User: The target is the molybdopterin synthase sulfur carrier subunit from Pseudomonadota: MDTAVKENAQQSGITVRVRFIGDLPAITGQRTRTVNLPKGATVASLFESLTQTYGKDFSLRLFSRPGKLHHTIFIFVDGEDYNERDGLAAKLGESSEVELLMLPVICGG

The starting design is a 94-residue minibinder: DAEFSKAFLRAVASGRLSAEDLRSFFLVTYGVDLPSESLLERIIRIARREKNLGKAAERIYDALKEEFRKDPEYRGADERAINQLLEDIAAAAQ

In silico complex, binder last:
Amino acid sequence: MDTAVKENAQQSGITVRVRFIGDLPAITGQRTRTVNLPKGATVASLFESLTQTYGKDFSLRLFSRPGKLHHTIFIFVDGEDYNERDGLAAKLGESSEVELLMLPVICGG
Amino acid sequence: DAEFSKAFLRAVASGRLSAEDLRSFFLVTYGVDLPSESLLERIIRIARREKNLGKAAERIYDALKEEFRKDPEYRGADERAINQLLEDIAAAAQ
């Protein structure tokens, strides 16, 4: 079965520019990355994509447990703390800019 | 770097960082130990109360500069680190 229409129907999406700040560039090897996501994508969708790109160690450095960021990790969506929207469920716009900050601190524990 | 300094100030404004976190940040990033809990709490209050990021940076700059002038233990070998810290905060004020 070969229908080009079915293969292309789900390719519309959004473009997200990610900026890595603080300790994150040393982990990712870059200061910015553009990520293409489906329409309706959320901050959680972005992190799934980034984890696929940089590996599980990226996710483990940001999350203390599923759905919970380490307290030194900050997410700003178009300059606003993601908690001012819907947290990880916050939807991303057509050309969102997301800043990810890992604040350099001495980790307790 | 103005972008890093602005992101840092937004992080402080979030309310998720303790005075201990902030002391650790200054020590790790600049090599500057700020043991005064009252100064650290003042910095947090300024960042949370002042909606204008540049004005918050200016007030934090002034508070840090005042503390560094009052305490002679910050003179000498740490002067370059203190100047770099102040310069970065001033960049966020612009």
């Amino acid at each position: 079965m070969d229908t080009a229409v079915k293969e292309n129907a789900q390719q519309s999406g959004i473009t997200v520019r990610v900026r890595f700040i603080g300790d994150l560039p040393a982990i990712t090897g870059q200061r910015t990355r553009t990520v293409n996501l489906p329409k309706g994508a959320t901050v959680a969708s972005l992190f799934e994509s980034l984890t696929q790109t940089y590996g599980k160690d990226f996710s483990l450095r940001l999350f203390s447990r599923p759905g919970k960021l380490h307290h030194t990790i900050f997410i700003f969506v178009d300059g606003e703390d993601y908690n001012e929207r819907d947290g990880l469920a916050a939807k991303l716009g057509e050309s969102s800019e997301v800043e990810l900050l890992m604040l350099p601190v001495i980790c307790g524990g | 770097d103005a972008e890093f300094s602005k992101a840092f100030l937004r992080a402080v404004a979030s309310g998720r960082l303790s005075a201990e976190d902030l002391r650790s940040f200054f020590l790790v990033t600049y090599g500057v130990d700020l043991p005064s809990e009252s100064l650290l709490e003042r910095i947090i209050r300024i960042a949370r109360r002042e909606k204008n990021l540049g004005k918050a940076a200016e007030r934090i700059y002034d508070a840090l500069k005042e503390e560094f002038r009052k305490d002679p233990e910050y003179r000498g070998a740490d002067e370059r680190a203190i100047n770099q810290l102040l310069e970065d905060i001033a960049a966020a004020a612009q």

Where do they meet?

Advisor: The site is a largely hydrophobic surface formed by the target's strand residues Ile21, Phe74, Phe76 and Leu101 and its loop from Leu103 to Ile106, with charged residues such as Arg19, Asp81 and Glu99 alongside. The binder covers it with its first two helices and the loop between them. All structures and outcomes here come from computation, not measurement.

User: What happens with the swaps Val28Ala and Leu85Val?

Advisor: Together they are predicted to boost binding, and this becomes the working design. In helix 2, Ala28 rests against the target's Pro104, Val105 and Ile106, just as valine does. Position 85, in helix 6, has no lasting contact with the target either way, so the contacts do not explain the gain.

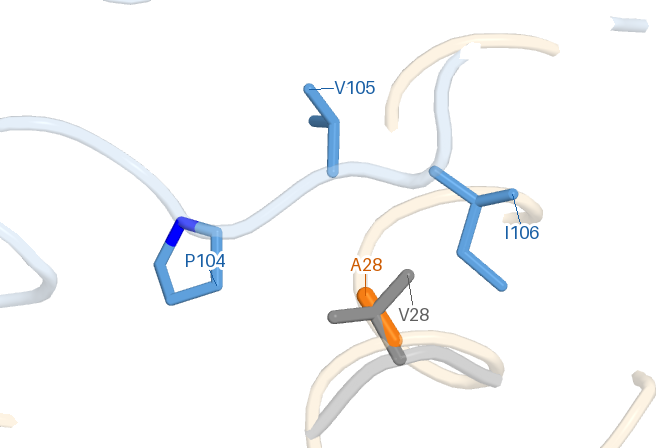
Val28Ala is shown beside target Pro104, Val105 and Ile106, with the old side chain gray, the new one orange and target residues blue. Only one of the repeated predictions is pictured each time, with dashes for its possible hydrogen bonds; only those that persist from model to model count as bonds in the text.

User: How about Ala11Val?

Advisor: That swap is predicted to diminish binding sharply, so alanine stays. Ala11 in helix 1 lies against the target's Phe74, and with valine the binder cannot be placed reliably. The likely reason is that a branched side chain needs more room than this spot offers.

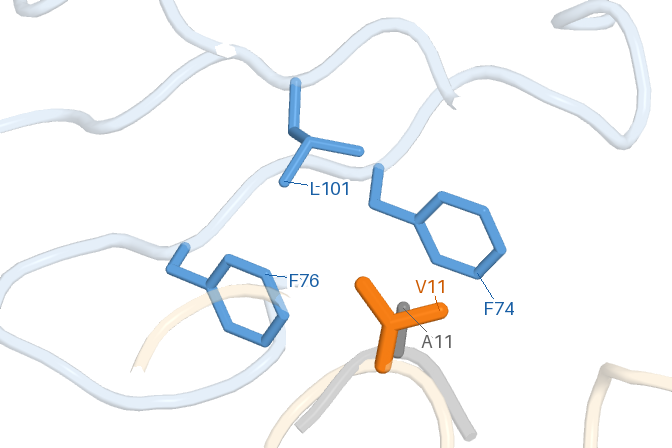
Ala11Val is shown with target Phe74, Phe76 and Leu101.

User: And Leu17Lys with Leu27Tyr?

Advisor: The pair is predicted to diminish binding greatly and is dropped. The binder's loop residue Leu17 normally meets target Phe74 and Leu103, while its Leu27 in helix 2 meets target Ile106. The new design has no dependable bound structure. Burying lysine's charge among hydrophobic groups could be costly, though tyrosine may share the blame.

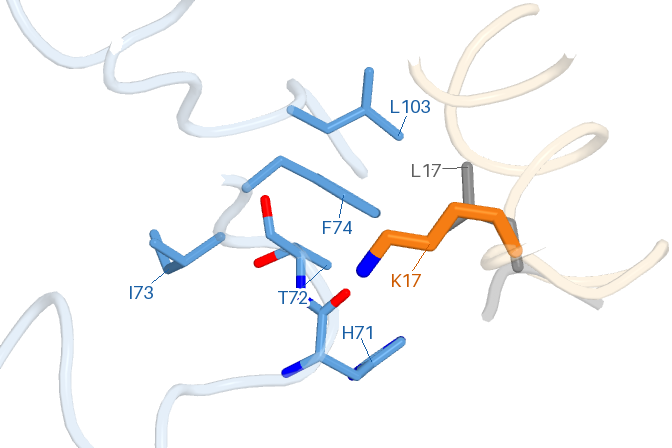
Leu17Lys is overlaid on the earlier design's pose, near target His71, Phe74 and Leu103.

User: What does Arg16Tyr do?

Advisor: It is predicted to diminish binding, so the working design keeps arginine. Arg16, in the binder's loop, leans on target Phe74, whereas tyrosine meets target Asn83. The binder's Phe8 also loses target Leu103, and its Ser24 loses both target Val105 and a hydrogen bond to the Ile106 backbone. This suggests that position 16 influences how both helices sit.

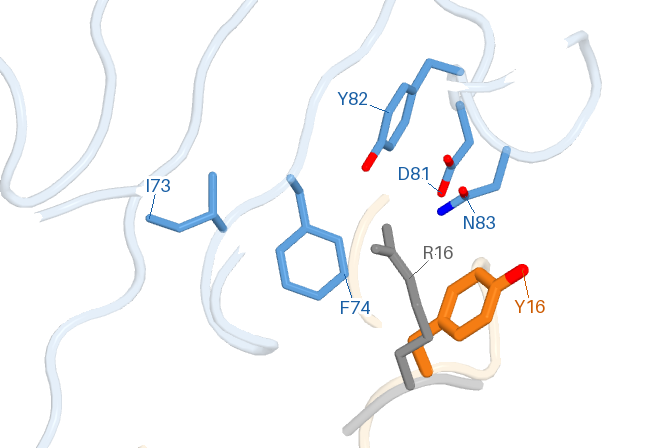
Arg16Tyr appears with target Phe74, Asp81 and Asn83.

User: What about Glu3Ile and Glu73Ala?

Advisor: Predicted binding is essentially unchanged, and neither swap is adopted. In helix 1, Glu3 gives up a salt bridge to target Arg19, and isoleucine reaches target Gly22 and Pro104. The binder's Phe4 loses those same partners, along with target Leu101. Meanwhile, binder Asp1 pairs with target Arg31, and binder Arg10 touches target Gly79. Position 73 in helix 5 makes no consistent contact, and the gains and losses may simply cancel.

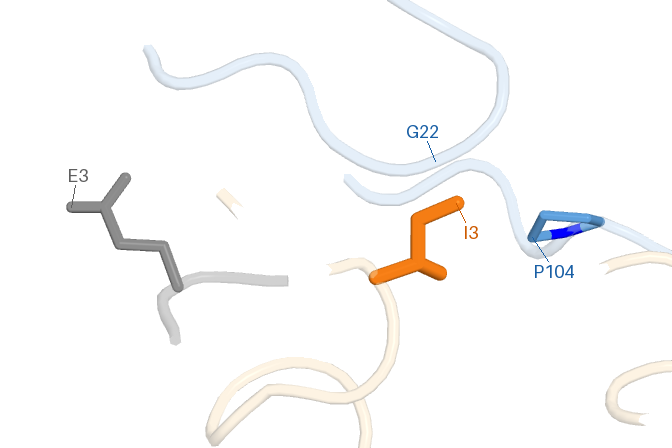
Glu3Ile is shown near target Gly22 and Pro104, with the old binder overlaid on the new pose.

User: How does a design with Arg16Ile and Leu27Phe fare?

Advisor: These swaps are predicted to diminish binding severely, leaving the working design as it is. Arg16 and Leu27 ordinarily contact target Phe74 and Ile106, respectively, but no trustworthy arrangement emerges for their replacements. Extra hydrophobic character seems insufficient here, although the effects of the two swaps cannot be separated.

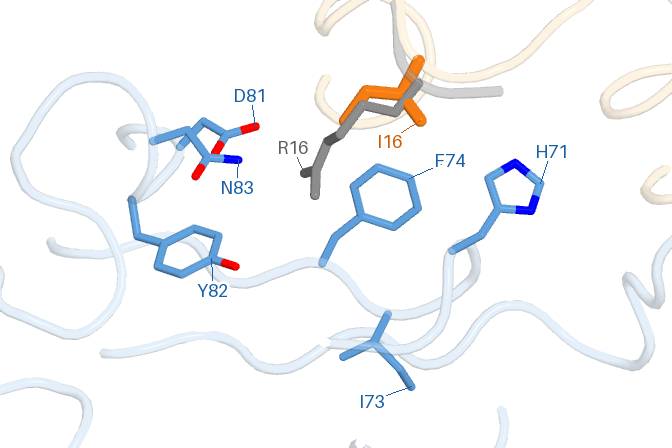
Arg16Ile is drawn with target Ile73, Phe74, Asp81 and Asn83.

User: And Glu3Met with Arg16Glu?

Advisor: Binding is predicted to diminish steeply, so both are set aside. Met3 trades the salt bridge to target Arg19 for contact with Gly22 and Pro104, and binder Phe4 loses the same partners as it does with Ile3. Glu16 still touches target Phe74. Because the similar rearrangement with Ile3 is tolerated, suspicion falls on placing a negative charge near target Asp81, but this design does not isolate that effect.

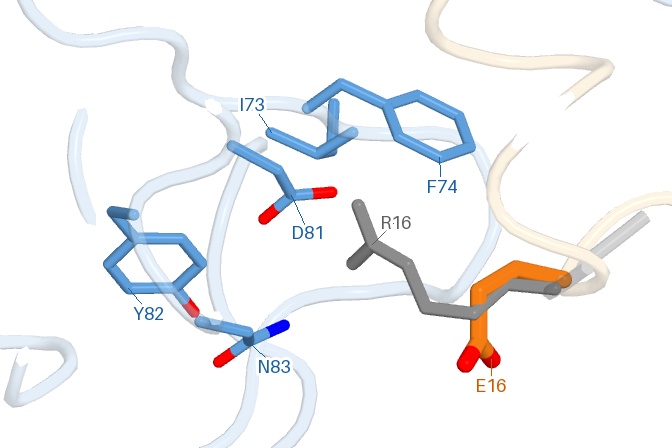
Arg16Glu is shown among target Phe74, Asp81, Tyr82 and Asn83.

User: What comes of Arg10Asn plus Arg16Trp?

Advisor: They are predicted to diminish binding by a wide margin, and both arginines stay. Arg10 in helix 1 lies along target Phe76 and forms a salt bridge with target Glu99, while Arg16 covers target Phe74. After the swaps, the binder's placement is uncertain. Asparagine lacks arginine's reach and charge, and tryptophan may be too bulky for the loop position.

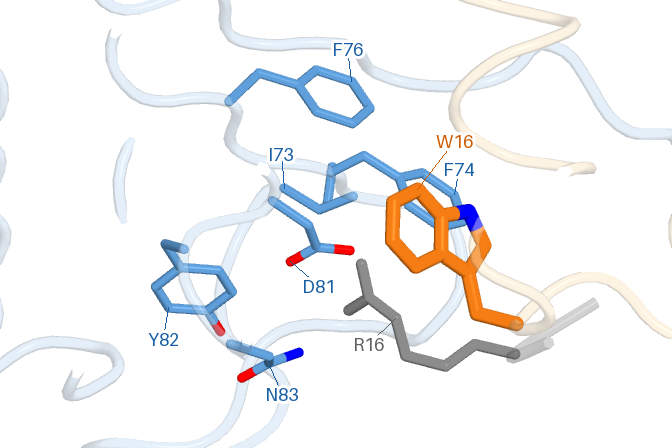
Arg16Trp is superimposed on the earlier design's pose, with target Phe74, Phe76 and Asp81.

User: What if Ala11Asp is combined with Ser14Pro?

Advisor: That combination is predicted to diminish binding heavily and is discarded. In the working design, Ala11 sits against target Phe74, and Ser14, late in helix 1, only grazes target Phe74 and Asp81. The variant yields no convincing complex. Aspartate would press a charge against an aromatic ring and proline could distort the helix, so either might be responsible.

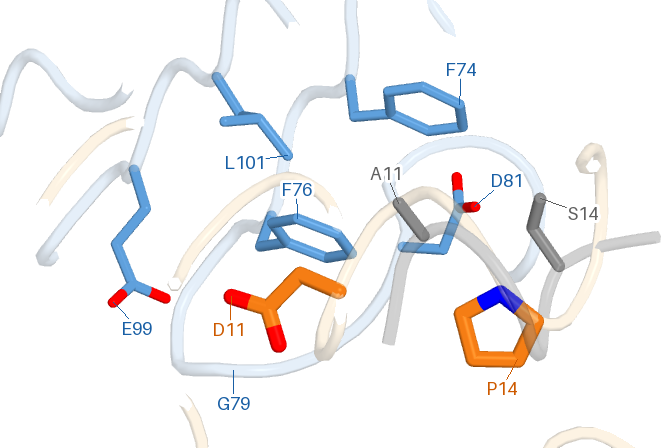
Ala11Asp and Ser14Pro are overlaid on the earlier design's pose, beside target Phe74, Phe76, Asp81 and Leu101.

User: How about Arg10Met and Leu17Ile?

Advisor: The prediction is diminished binding, so neither carries forward. Met10 keeps contact with target Phe76 and adds Gly79, but cannot form the salt bridge to Glu99. Ile17 retains target Phe74 but loses Leu103, perhaps because it branches closer to the backbone. Either loss could matter.

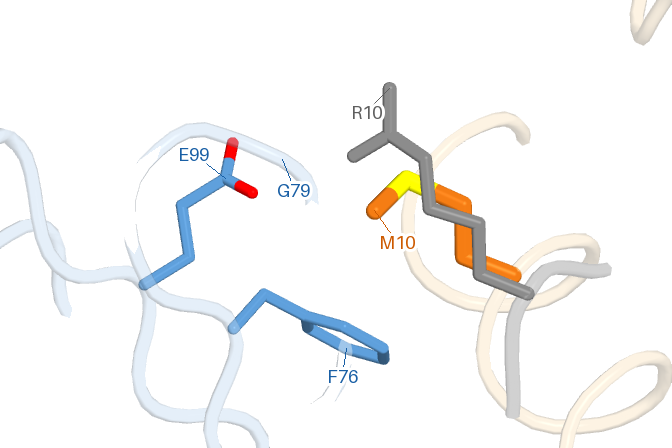
Arg10Met appears beside target Phe76, Gly79 and Glu99.

User: What do Lys6Arg and Ser14Thr do?

Advisor: They are predicted to boost binding, and both join the working design. Thr14 settles against target Phe74 and Asp81, which serine only brushes. Position 6, also in helix 1, has no persistent target partner before or after. Binder Phe8 and Ser24 lose contact with target Leu103 and Val105, respectively. Threonine's extra methyl group plausibly fills a small gap, though a contribution from Arg6 cannot be excluded.

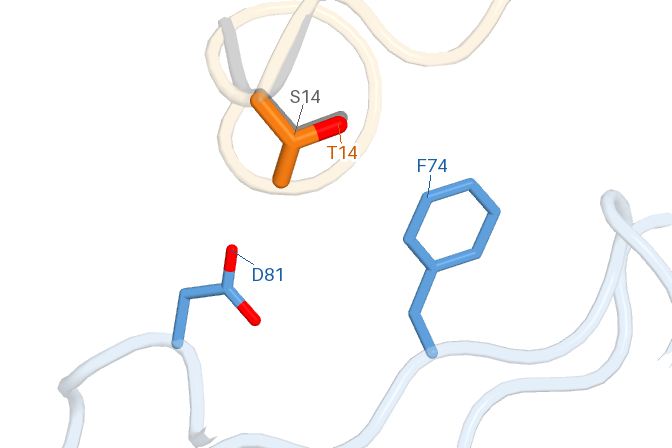
Ser14Thr is shown with target Phe74 and Asp81.

User: And Glu3Pro?

Advisor: Proline is predicted to diminish binding, so glutamate remains. In the current working design, Glu3 forms salt bridges with target Arg19 and Arg31 and touches Ile21, despite lying near the negative Glu99. Proline maintains none of these. Binder Phe4 also loses target Ile21, Gly22 and Leu101, although binder Phe8 regains Leu103. Unlike isoleucine earlier, proline offers no replacement contacts of its own, which may account for the difference.

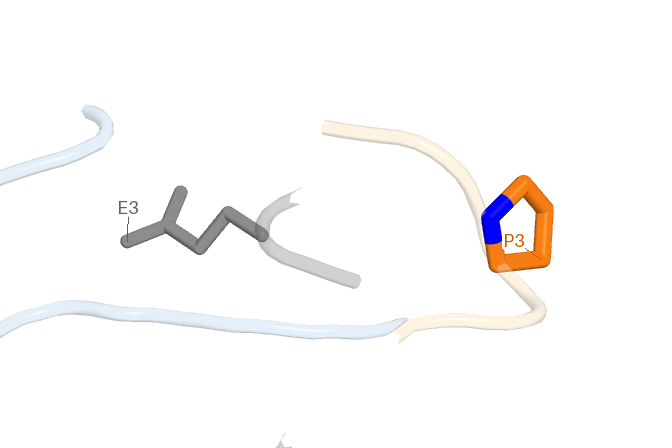
Glu3Pro is shown with the old binder overlaid on the new pose and no target residue near enough to draw.

User: What happens with Leu17Thr and Ser24Ile?

Advisor: This design is predicted to have diminished binding and is not kept. Thr17 merely skims target Phe74, where leucine engages both Phe74 and Leu103. In helix 2, Ile24 lies against target Val105 and Ile106 but lacks serine's hydrogen bond to the Ile106 backbone. Binder Phe4, Phe25 and Ala28 also lose target Pro104, Leu103 and Val105, respectively. The new hydrophobic contact apparently fails to make up for these losses.

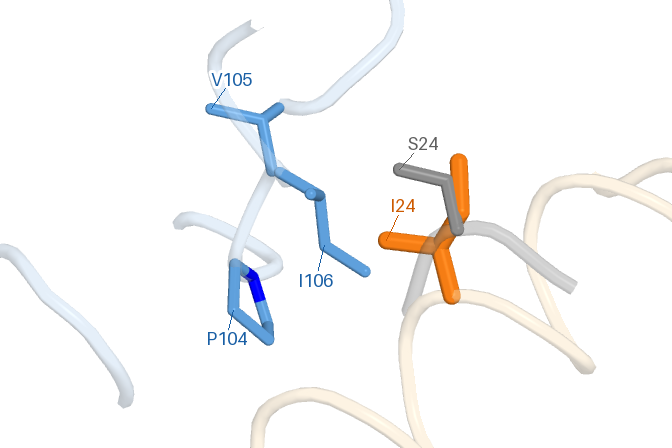
Ser24Ile is drawn alongside target Pro104, Val105 and Ile106.

User: What about Glu3Asp with Phe8Gln?

Advisor: Together they are predicted to diminish binding drastically, so the working design stands. Asp3 keeps the charge but loses target Arg19, Arg31 and Ile21, probably because it is shorter. Gln8 in helix 1 makes only glancing contact with target Leu101 and Leu103, as Phe8 does. Binder Phe4 loses target Leu101, while binder Ser24 regains Val105. A polar residue at position 8 might also unsettle the binder's own fold.

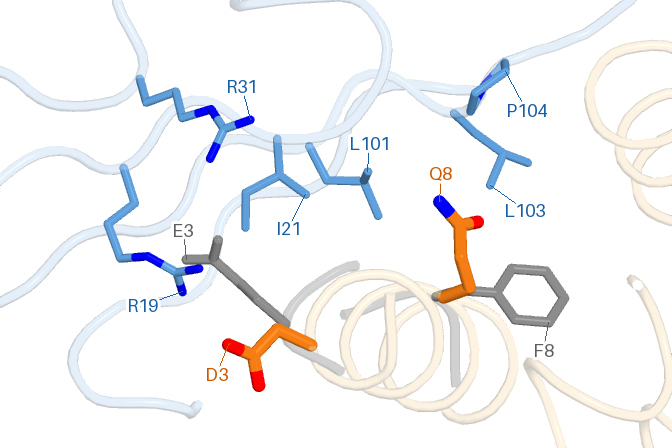
Glu3Asp and Phe8Gln appear with target Arg19, Ile21, Arg31, Leu101 and Leu103.

User: How does Phe4Leu fare?

Advisor: Leucine is predicted to boost binding and enters the working design. Phe4 in helix 1 spans target Ile21, Gly22, Leu101, Leu103 and Pro104, whereas Leu4 keeps only Pro104. However, binder Ala7, Phe8 and Ser24 now meet target Leu101, Leu103 and Val105, respectively. The smaller side chain may let the rest of the interface sit more snugly.

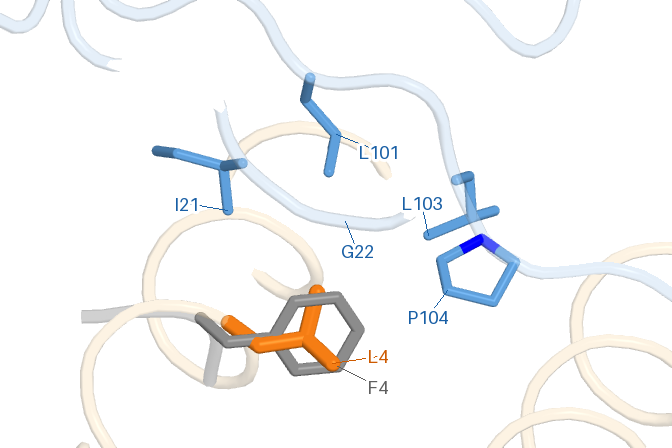
Phe4Leu is shown with target Ile21, Gly22, Leu101, Leu103 and Pro104.

User: And Arg16Lys with Ser24His?

Advisor: The pair is predicted to diminish binding and is left out. Arg16 by now both covers target Phe74 and forms a salt bridge with Asp81, while lysine only brushes target Phe74 and Asn83. His24 touches target Ile106 but gives up serine's backbone hydrogen bond and its contact with Val105. Binder Phe8 also loses target Leu103. Positive charge alone may not replace arginine's flat, far-reaching tip, though histidine could equally be at fault.

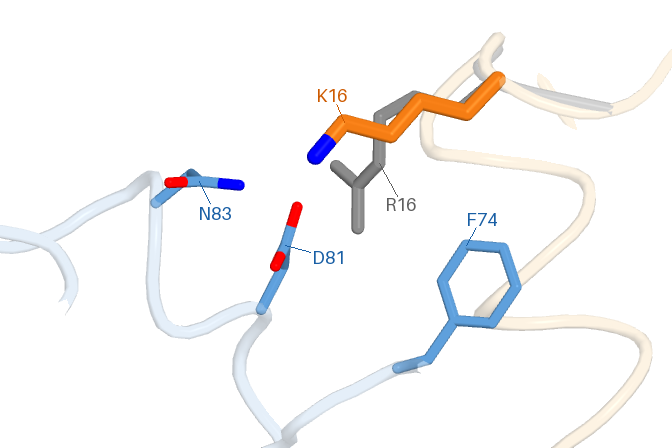
Arg16Lys is drawn near target Phe74, Asp81 and Asn83.

User: Which design is best overall?

Advisor: The one carrying Phe4Leu, Lys6Arg, Ser14Thr, Val28Ala and Leu85Val, which together are predicted to boost binding greatly over the start. Its sequence is: DAELSRAFLRAVATGRLSAEDLRSFFLATYGVDLPSESLLERIIRIARREKNLGKAAERIYDALKEEFRKDPEYRGADERAINQVLEDIAAAAQ

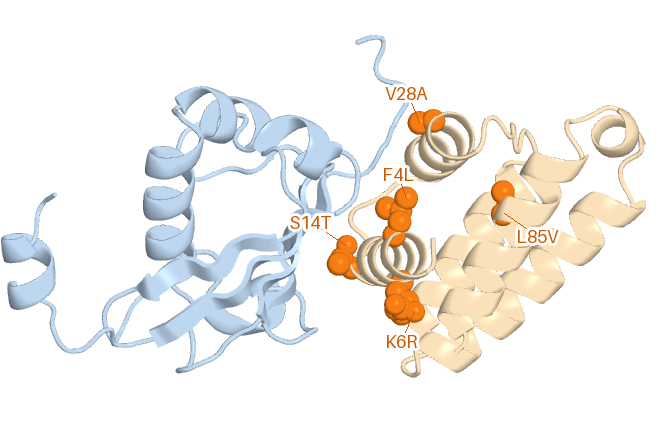
The whole final complex is shown with the target pale blue, the binder pale orange and the side chains that differ from the start as orange spheres.

User: So what does this target want from a binder?

Advisor: The predictions favor closely fitted side chains over added bulk. Around target Phe74, that means a tiny Ala11, a modest Thr14 and a hydrophobic Leu17 that also reaches target Leu103. Binder Ala7 covers target Ile21 and Leu101, while the binder's nonpolar Leu4, Phe8, Phe25, Leu27 and Ala28 line the target loop from Leu103 to Ile106.

The favored polar residues combine suitable chemistry with suitable reach. Binder Glu3 pairs with target Arg19 and Arg31, Arg10 with target Glu99, and Arg16 with target Asp81. Binder Asp21 and Ser24 hydrogen-bond to target His71 and the Ile106 backbone, respectively.

The predictions argue against enlarging binder position 11, putting proline at 3, or replacing Arg16. Designs that alter Phe8, Arg10, Leu17, Ser24 or Leu27 also fare worse, though that evidence comes only from paired swaps.